Recognition of the Docking protein 2 PTB domain by an antibody Fv

The starting design is an antibody Fv that sits across a strand and several loops of its target, the IRS-type PTB domain of human Docking protein 2. Every structure and outcome here is predicted, and none rests on measurement.

Target: PHKEFAVTMRPTEASERCHLRGSYTLRAGESALELWGGPEPGTQLYDWPYRFLRRFGRDKVTFSFEAGRRCVSGEGNFEFETRQGNEIFLALEEAISAQKNAAPAT

Starting design: VH: QVQLVQSGAEVKKPGASVKVSCKAFGYGFTSNHVHWVRQAPGQGLEWVGWIHLVPGPTNYAQKFQGRVTMTRDTSISTAYMELSRLRSDDTAVYYCARISSDLLAFTIWGQGTMVTVSS VL: DIQMTQSPSSVSASVGDRVTIACRASESVIDDLNWYQQRPGKAPQLLIYAADNLHSGVPSRFSGSGSGTDFTLTINSLQPEDFATYYCQQFSKNRYTFGGGTKLEIK

The predicted pose of the binder on its target:
Amino acid sequence: PHKEFAVTMRPTEASERCHLRGSYTLRAGESALELWGGPEPGTQLYDWPYRFLRRFGRDKVTFSFEAGRRCVSGEGNFEFETRQGNEIFLALEEAISAQKNAAPAT
Amino acid sequence: QVQLVQSGAEVKKPGASVKVSCKAFGYGFTSNHVHWVRQAPGQGLEWVGWIHLVPGPTNYAQKFQGRVTMTRDTSISTAYMELSRLRSDDTAVYYCARISSDLLAFTIWGQGTMVTVSS
Amino acid sequence: DIQMTQSPSSVSASVGDRVTIACRASESVIDDLNWYQQRPGKAPQLLIYAADNLHSGVPSRFSGSGSGTDFTLTINSLQPEDFATYYCQQFSKNRYTFGGGTKLEIK
């Protein structure tokens, strides 16, 4: 049930383009993966709607996803240092599943 | 609901600069990009660029590169657009706007700021 | 930057007519294209997003089609409130360009 995870941004072309460095909170939101942090706690920086994510994965020390071209961040790979990669992966799968089971807005 | 409120009308002479502000109320959670779009009287819409309010990268239309500077003050939720070396054909209404991150379309617009450049 | 060419620049039509507005990009934008309606003195309002998706609250007489470089906005059975200016807008590669606009006038 935990949907918020402390992470540290790893440099990629996409993260450098977005000027993202240091520690943040990833949140599995209702319809999007959210990045929170910055100079003031509780500031949302970016979101990535699940339907615009191409893929996501993890290992023992990382979590990553590939943003599609429709993301406001621009497309590309975002990688994070974390030991909670499995938990993040499962939270995203649960959020995506919950979104598909809800009646879509028409 | 997010609202964008812009600074008032400006009259400038050619060669001067203008700085327009755009203050956000009612916080949005989907995108922190603020876009600027202008419209000359009787003419079409023209994208000027965007600034991300936190951490602050910018992206300017090629036409305005070198003349436009976008800045922000996150403590008061305000974005700024400064256009330098004004010419009479810079006379336009300047809008700030935000896109919906899930639609990637402009859904929130400021009321517009008329900038008149006349000799 | 990608250039967007919109045609016609103006059209006169009667209530009930079918109107088609074209938009052409200088290079492929895939389906990264939106359509807006603008009434005099007002900011633009979204009609169609991502080429052919009707925005919430927009009447079904509006439709969009196309992909790549050629796009069309169609208004079936024109209503009095539809007399306005229409713009296409591409958003490829996190850069934005509007078409020149099409003014729809009552005949």

Numbering is sequential along each chain and follows no antibody scheme. The heavy-chain CDR-H1 and CDR-H2 loops hydrogen-bond to the target backbone at Q44 and L45, while CDR-H3 reaches target D47, R51, R70 and V72. Light-chain D31 and D32 form salt bridges with target R69 and R70.

Mutant 1. With heavy-chain L103I, in CDR-H3, the predicted grip on the target is slightly tighter. Leucine only grazes target R51 and isoleucine makes no lasting contact, so the contacts do not explain the gain. This mutant becomes the running best.

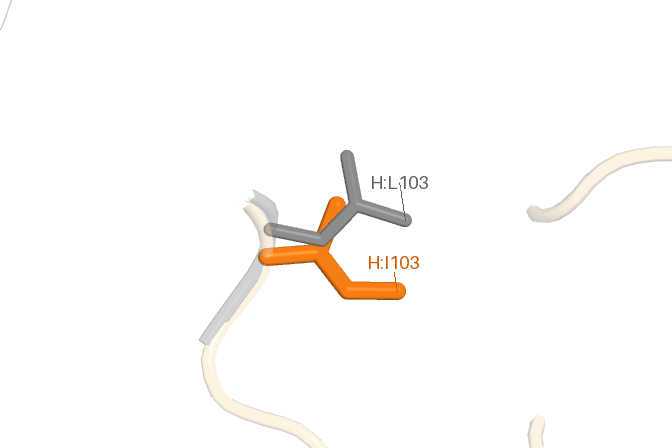
Heavy-chain L103I, with the old side chain gray and the new one orange; target residues, blue in close-ups, are here too distant to be drawn. In every panel, a dashed line is a polar contact in that particular model; the text counts only contacts that most of the models share.

Mutant 2. With heavy-chain P55L and light-chain K93P, the Fv is expected to bind more avidly. In CDR-H2, proline rests on target H19 and L20, whereas leucine lies against target L45 and Y46, a strand surface suited to a nonpolar side chain. In CDR-L3, the new proline meets target V72 and G74, where lysine had no steady partner. Either mutation could supply the gain, and both are carried forward.

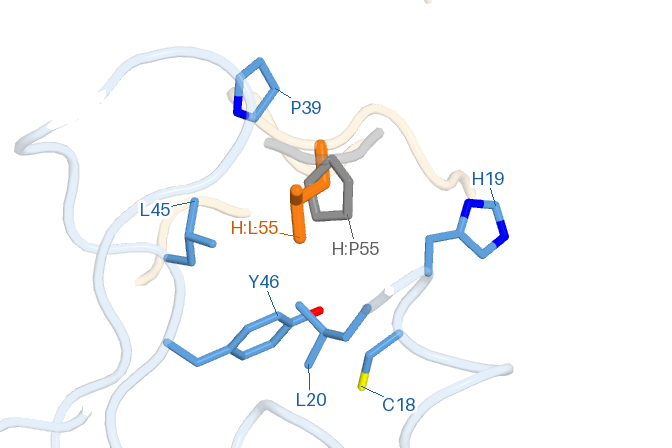
Heavy-chain P55L with target H19, L20, L45 and Y46.

Mutant 3. For this binder, light-chain F91Y is predicted to be binding-neutral. Neither ring at this CDR-L3 position touches the target steadily, so the added hydroxyl finds no partner there. The running best stays.

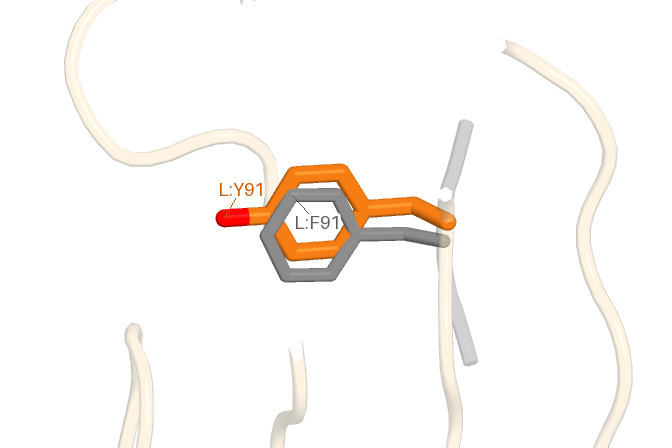
Light-chain F91Y, with no target residue near enough to draw.

Mutant 4. Our model suggests that heavy-chain N32L and S101L together leave recognition about the same. In CDR-H1, hydrogen bonds to the backbone of target Q44 and L45 give way to packing against L45. In CDR-H3, leucine keeps serine's contact with target V72 but loses its bond to D47. New packing may offset the lost bonds, and neither mutation is kept.

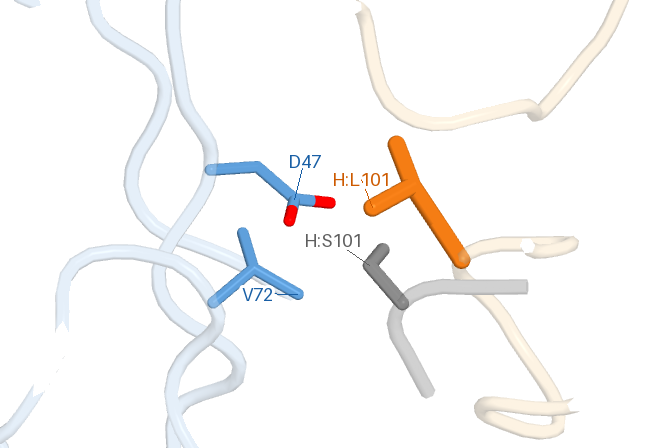
Heavy-chain S101L with target D47 and V72.

Mutant 5. With heavy-chain H52F and V54M, both in CDR-H2, the computed grip is far looser. Phenylalanine lies against target L45 and Y46 but cannot make histidine's hydrogen bond to the L45 backbone. Methionine retains valine's contact with target T43 and gives up L45. The pair is rejected, and this mutant alone cannot apportion the loss.

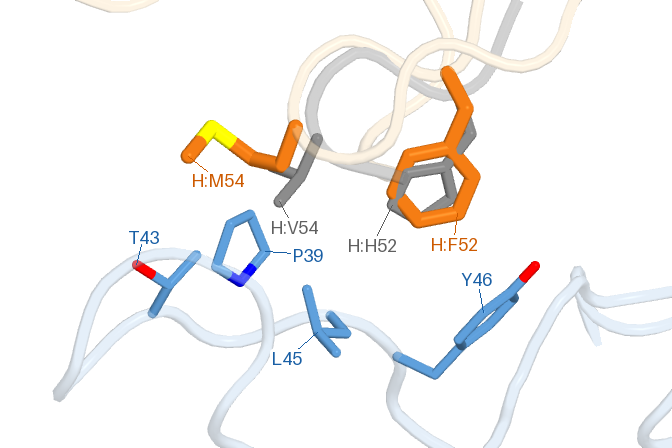
Heavy-chain H52F and V54M with target P39, T43, L45 and Y46.

Mutant 6. With light-chain P93W, the Fv is expected to bind less avidly. Tryptophan abandons proline's contacts with target V72 and G74 to touch and hydrogen-bond to E75. A large ring may fit poorly beside this target loop despite the new bond. Proline stays.

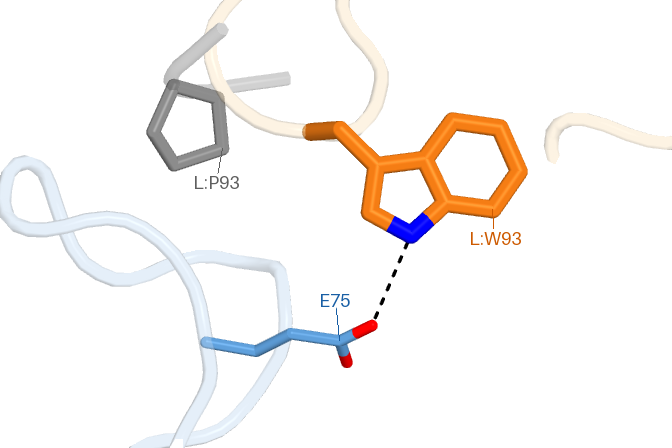
Light-chain P93W with target E75, the old binder laid onto the new pose.

Mutant 7. Heavy-chain H52F alone is predicted to hinder binding severely. The ring again meets target L45 and Y46 without the hydrogen bond to the L45 backbone. That backbone probably needs a polar partner, and this mutation could by itself account for the loss in mutant 5. Histidine stays.

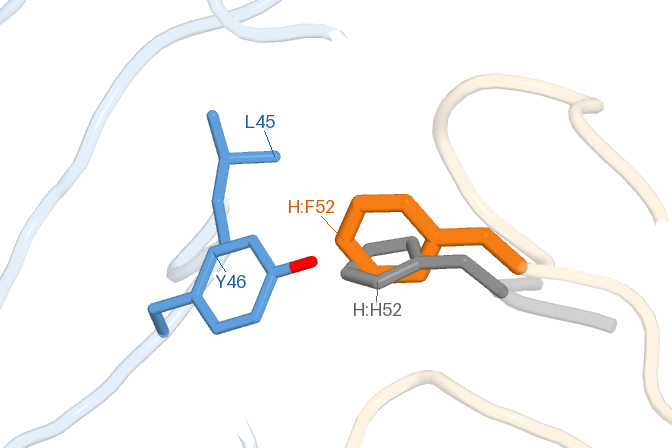
Heavy-chain H52F with target L45 and Y46.

Mutant 8. Our model suggests that heavy-chain L104W, in CDR-H3, hinders recognition. Leucine leans on target R70; tryptophan keeps that contact, adds target V72 and hydrogen-bonds to the R70 backbone. These added contacts do not explain the decline, though the ring's bulk may carry a cost. The mutation is dropped.

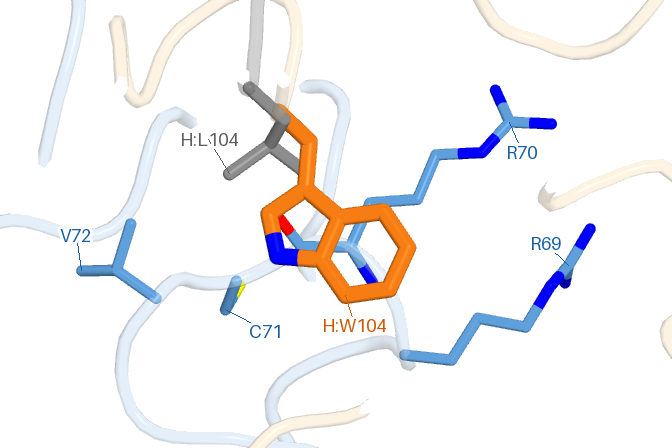
Heavy-chain L104W with target R69, R70, C71 and V72.

Mutant 9. The heavy-chain L104I mutant's predicted grip is about as tight as before. Contact shifts from target R70 to the helix residue F52, suggesting that a leucine-sized side chain can use either surface. The running best is unchanged.

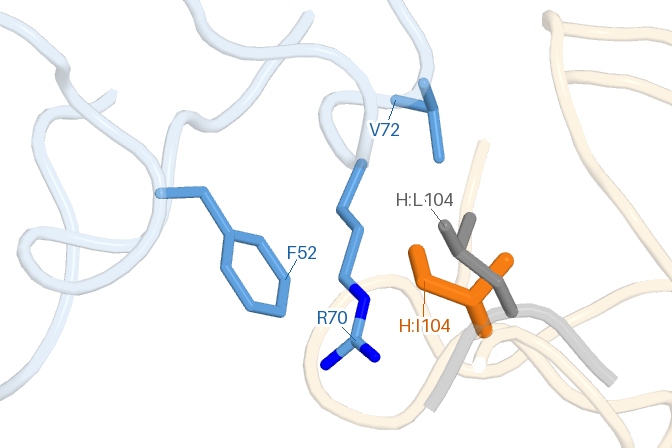
Heavy-chain L104I with target F52, R70 and V72.

Mutant 10. With heavy-chain P57K, the Fv is expected to bind far less avidly. Both residues rest against target H19, so the contacts offer little explanation. Proline may hold CDR-H2 in shape, or lysine's positive charge may be unwelcome near target R17. Proline is retained.

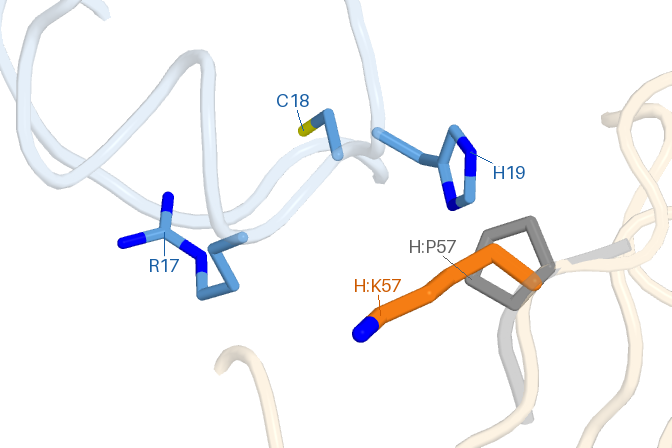
Heavy-chain P57K with target R17, C18 and H19.

Mutant 11. For this binder, heavy-chain H33S with S101V is predicted to hinder binding greatly. In CDR-H1, histidine's packing against target Y46 is replaced by a glancing contact with V72. In CDR-H3, valine loses target V72 and presses a nonpolar group against D47, where serine offered a hydrogen bond. Either change could be costly, and both are discarded.

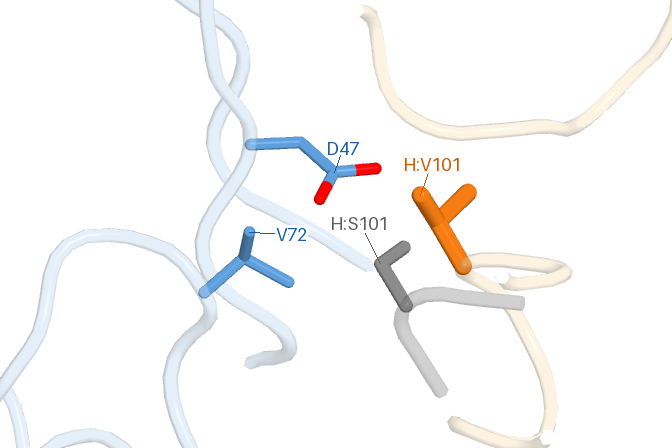
Heavy-chain S101V with target D47 and V72.

Mutant 12. Our model suggests that light-chain I30D with F91Y has little effect on recognition. In CDR-L1, aspartate forms a salt bridge with target R69, which isoleucine only brushed. Tyrosine, unlike the phenylalanine it replaces, meets target R70 and bonds to the C71 backbone. Meanwhile heavy-chain H33 loses target Y46 and heavy-chain S101 loses target D47 and V72, perhaps cancelling the gains. Neither mutation is kept.

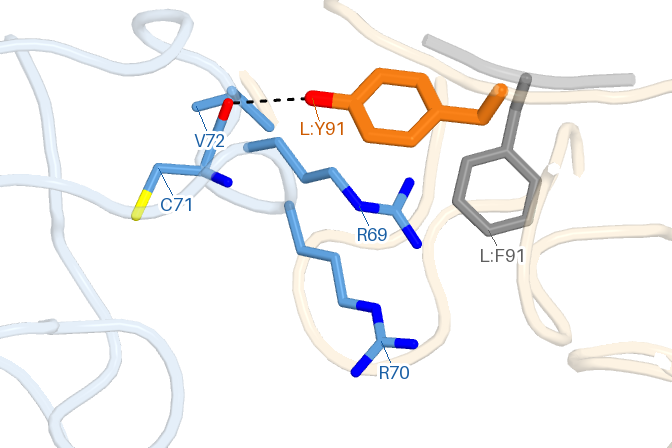
Light-chain F91Y with target R69, R70, C71 and V72.

Mutant 13. The heavy-chain S101Y mutant's modelled grip is far looser. Tyrosine spreads over target Y46, D47 and V72, exchanging serine's bond to D47 for one to the L45 backbone, while heavy-chain N32 loses its own bond to that backbone. The ring may crowd the centre of the interface. Serine stays.

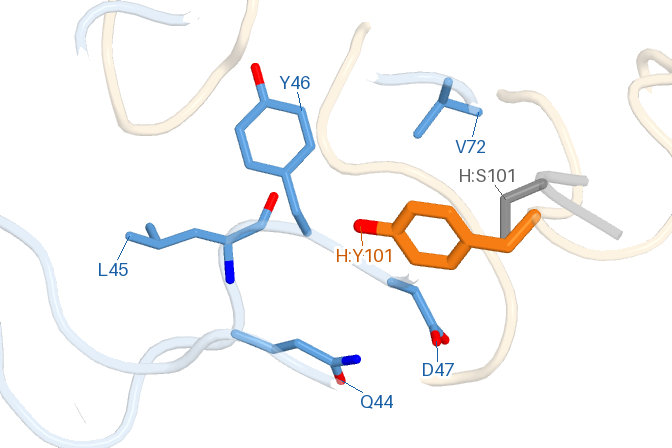
Heavy-chain S101Y with target Q44, L45, Y46, D47 and V72.

Mutant 14. With heavy-chain S101V and light-chain D32Q, the Fv is expected to bind far less avidly. The hydrogen bond to target D47 goes, as do this aspartate's salt bridges to target R69 and R70. The Fv takes a different pose, with valine at target N86, E87 and L90 and glutamine at target G57 and R58. Lost charge pairing may unseat it, but valine also appears in mutant 11, so the cause is unresolved. Both mutations are dropped.

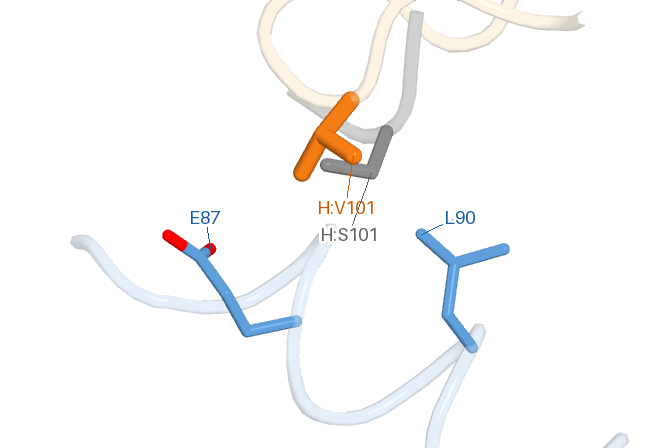
Heavy-chain S101V with target E87 and L90, the old binder laid onto the new pose.

Mutant 15. For this binder, light-chain P93G is predicted to help binding slightly. Glycine gives up proline's contacts with target V72 and G74, but light-chain N94 now bonds to the target V72 backbone and light-chain F91 regains target R70. Removing the side chain may let CDR-L3 settle so that these neighbours engage. This mutant becomes the running best.

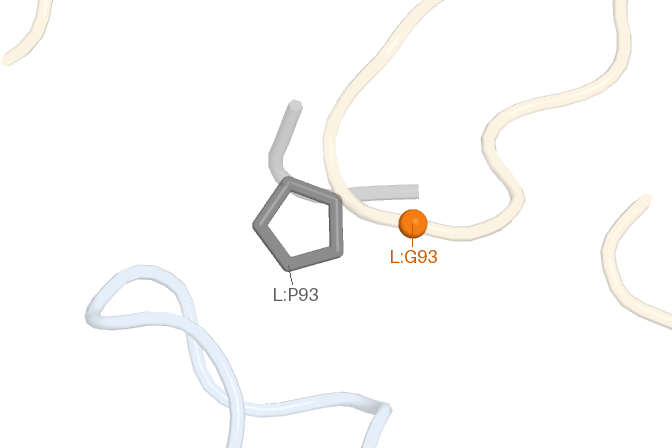
Light-chain P93G, the old binder laid onto the new pose, with no target residue near enough to draw.

Mutant 16. Our model suggests that heavy-chain N32Y hinders recognition. Asparagine's bonds to the backbone of target Q44 and L45 are replaced by bonds to Q44 and D47 and packing against Y46 and D47. Since leucine is tolerated here in mutant 4, albeit with a second mutation, ring size may matter more than the lost bonds. Asparagine stays.

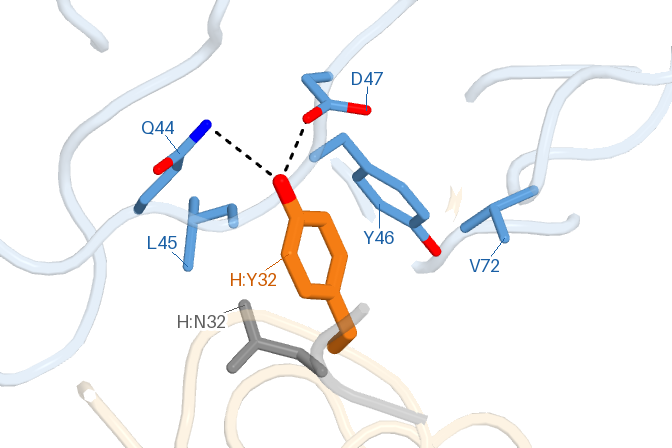
Heavy-chain N32Y with target Q44, L45, Y46, D47 and V72.

Mutant 17. With heavy-chain G56T and S101I, the predicted grip is much as before. In CDR-H2, threonine hydrogen-bonds to target H19, which glycine scarcely reached. Isoleucine touches target D47 and V72 without serine's hydrogen bond. Gain and loss may balance, and the running best stands.

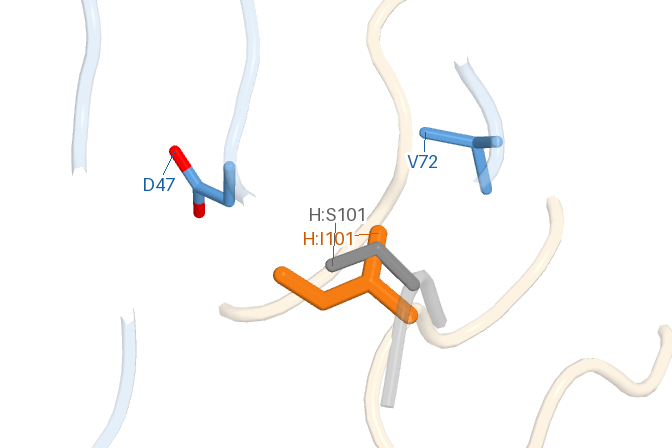
Heavy-chain S101I with target D47 and V72.

Mutant 18. With light-chain D31E, the Fv is expected to bind about as well as before. Aspartate pairs with target R69 and R70, and the longer glutamate only with R70. Keeping the negative charge may suffice while light-chain D32 remains alongside. The mutation is not adopted.

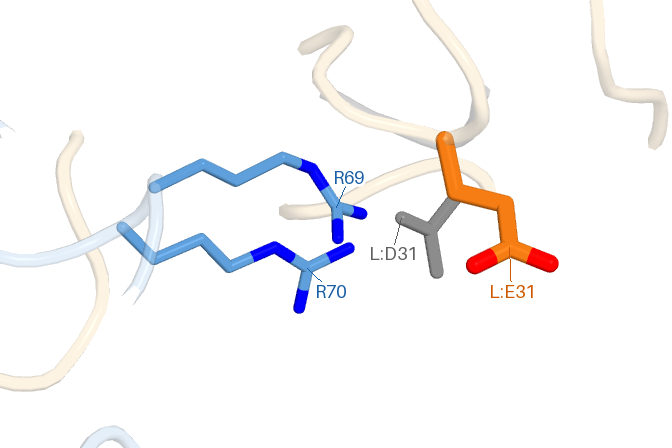
Light-chain D31E with target R69 and R70.

The best design overall is mutant 15, which carries heavy-chain P55L and L103I and light-chain K93G, the last reached by way of proline. It is predicted to bind far better than the start, and its interface is modelled with confidence.

Final design: VH: QVQLVQSGAEVKKPGASVKVSCKAFGYGFTSNHVHWVRQAPGQGLEWVGWIHLVLGPTNYAQKFQGRVTMTRDTSISTAYMELSRLRSDDTAVYYCARISSDILAFTIWGQGTMVTVSS VL: DIQMTQSPSSVSASVGDRVTIACRASESVIDDLNWYQQRPGKAPQLLIYAADNLHSGVPSRFSGSGSGTDFTLTINSLQPEDFATYYCQQFSGNRYTFGGGTKLEIK

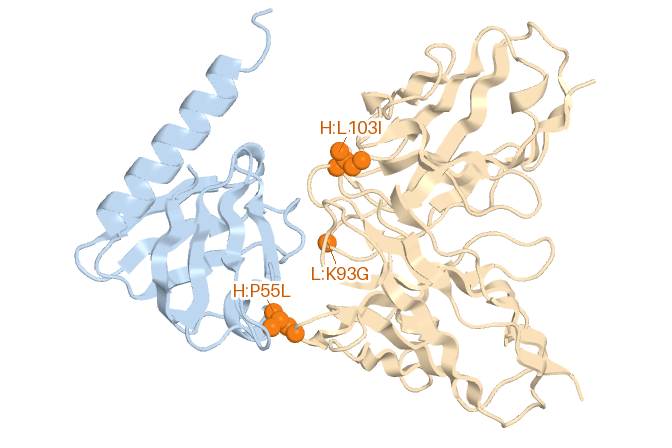
The whole final complex, with the target pale blue, the binder pale orange and the side chains that differ from the start as orange spheres.

Along the target stretch from Q44 to D47, the predictions favor polar partners flanked by nonpolar packing. Heavy-chain H52 is the clearest case, with heavy-chain N32 also bonding to the backbone and heavy-chain V54 and L55 covering target L45 and Y46. Serine suits heavy-chain position 101, although its bond to target D47 appears dispensable: leucine and isoleucine are tolerated in paired mutants, while both pairs containing valine fare far worse. Beside target H19, heavy-chain position 57 favors proline over lysine.

At the target loop from R69 to V72, the favored designs keep acidic residues at light-chain 31 and 32, a medium aliphatic side chain at heavy-chain 104 and, by a slight margin, glycine at light-chain 93. The predictions disfavor phenylalanine at heavy-chain 52, tyrosine at heavy-chain 32 or 101, and tryptophan at heavy-chain 104 or light-chain 93. Each of these rings makes new contacts, yet each weakens predicted binding.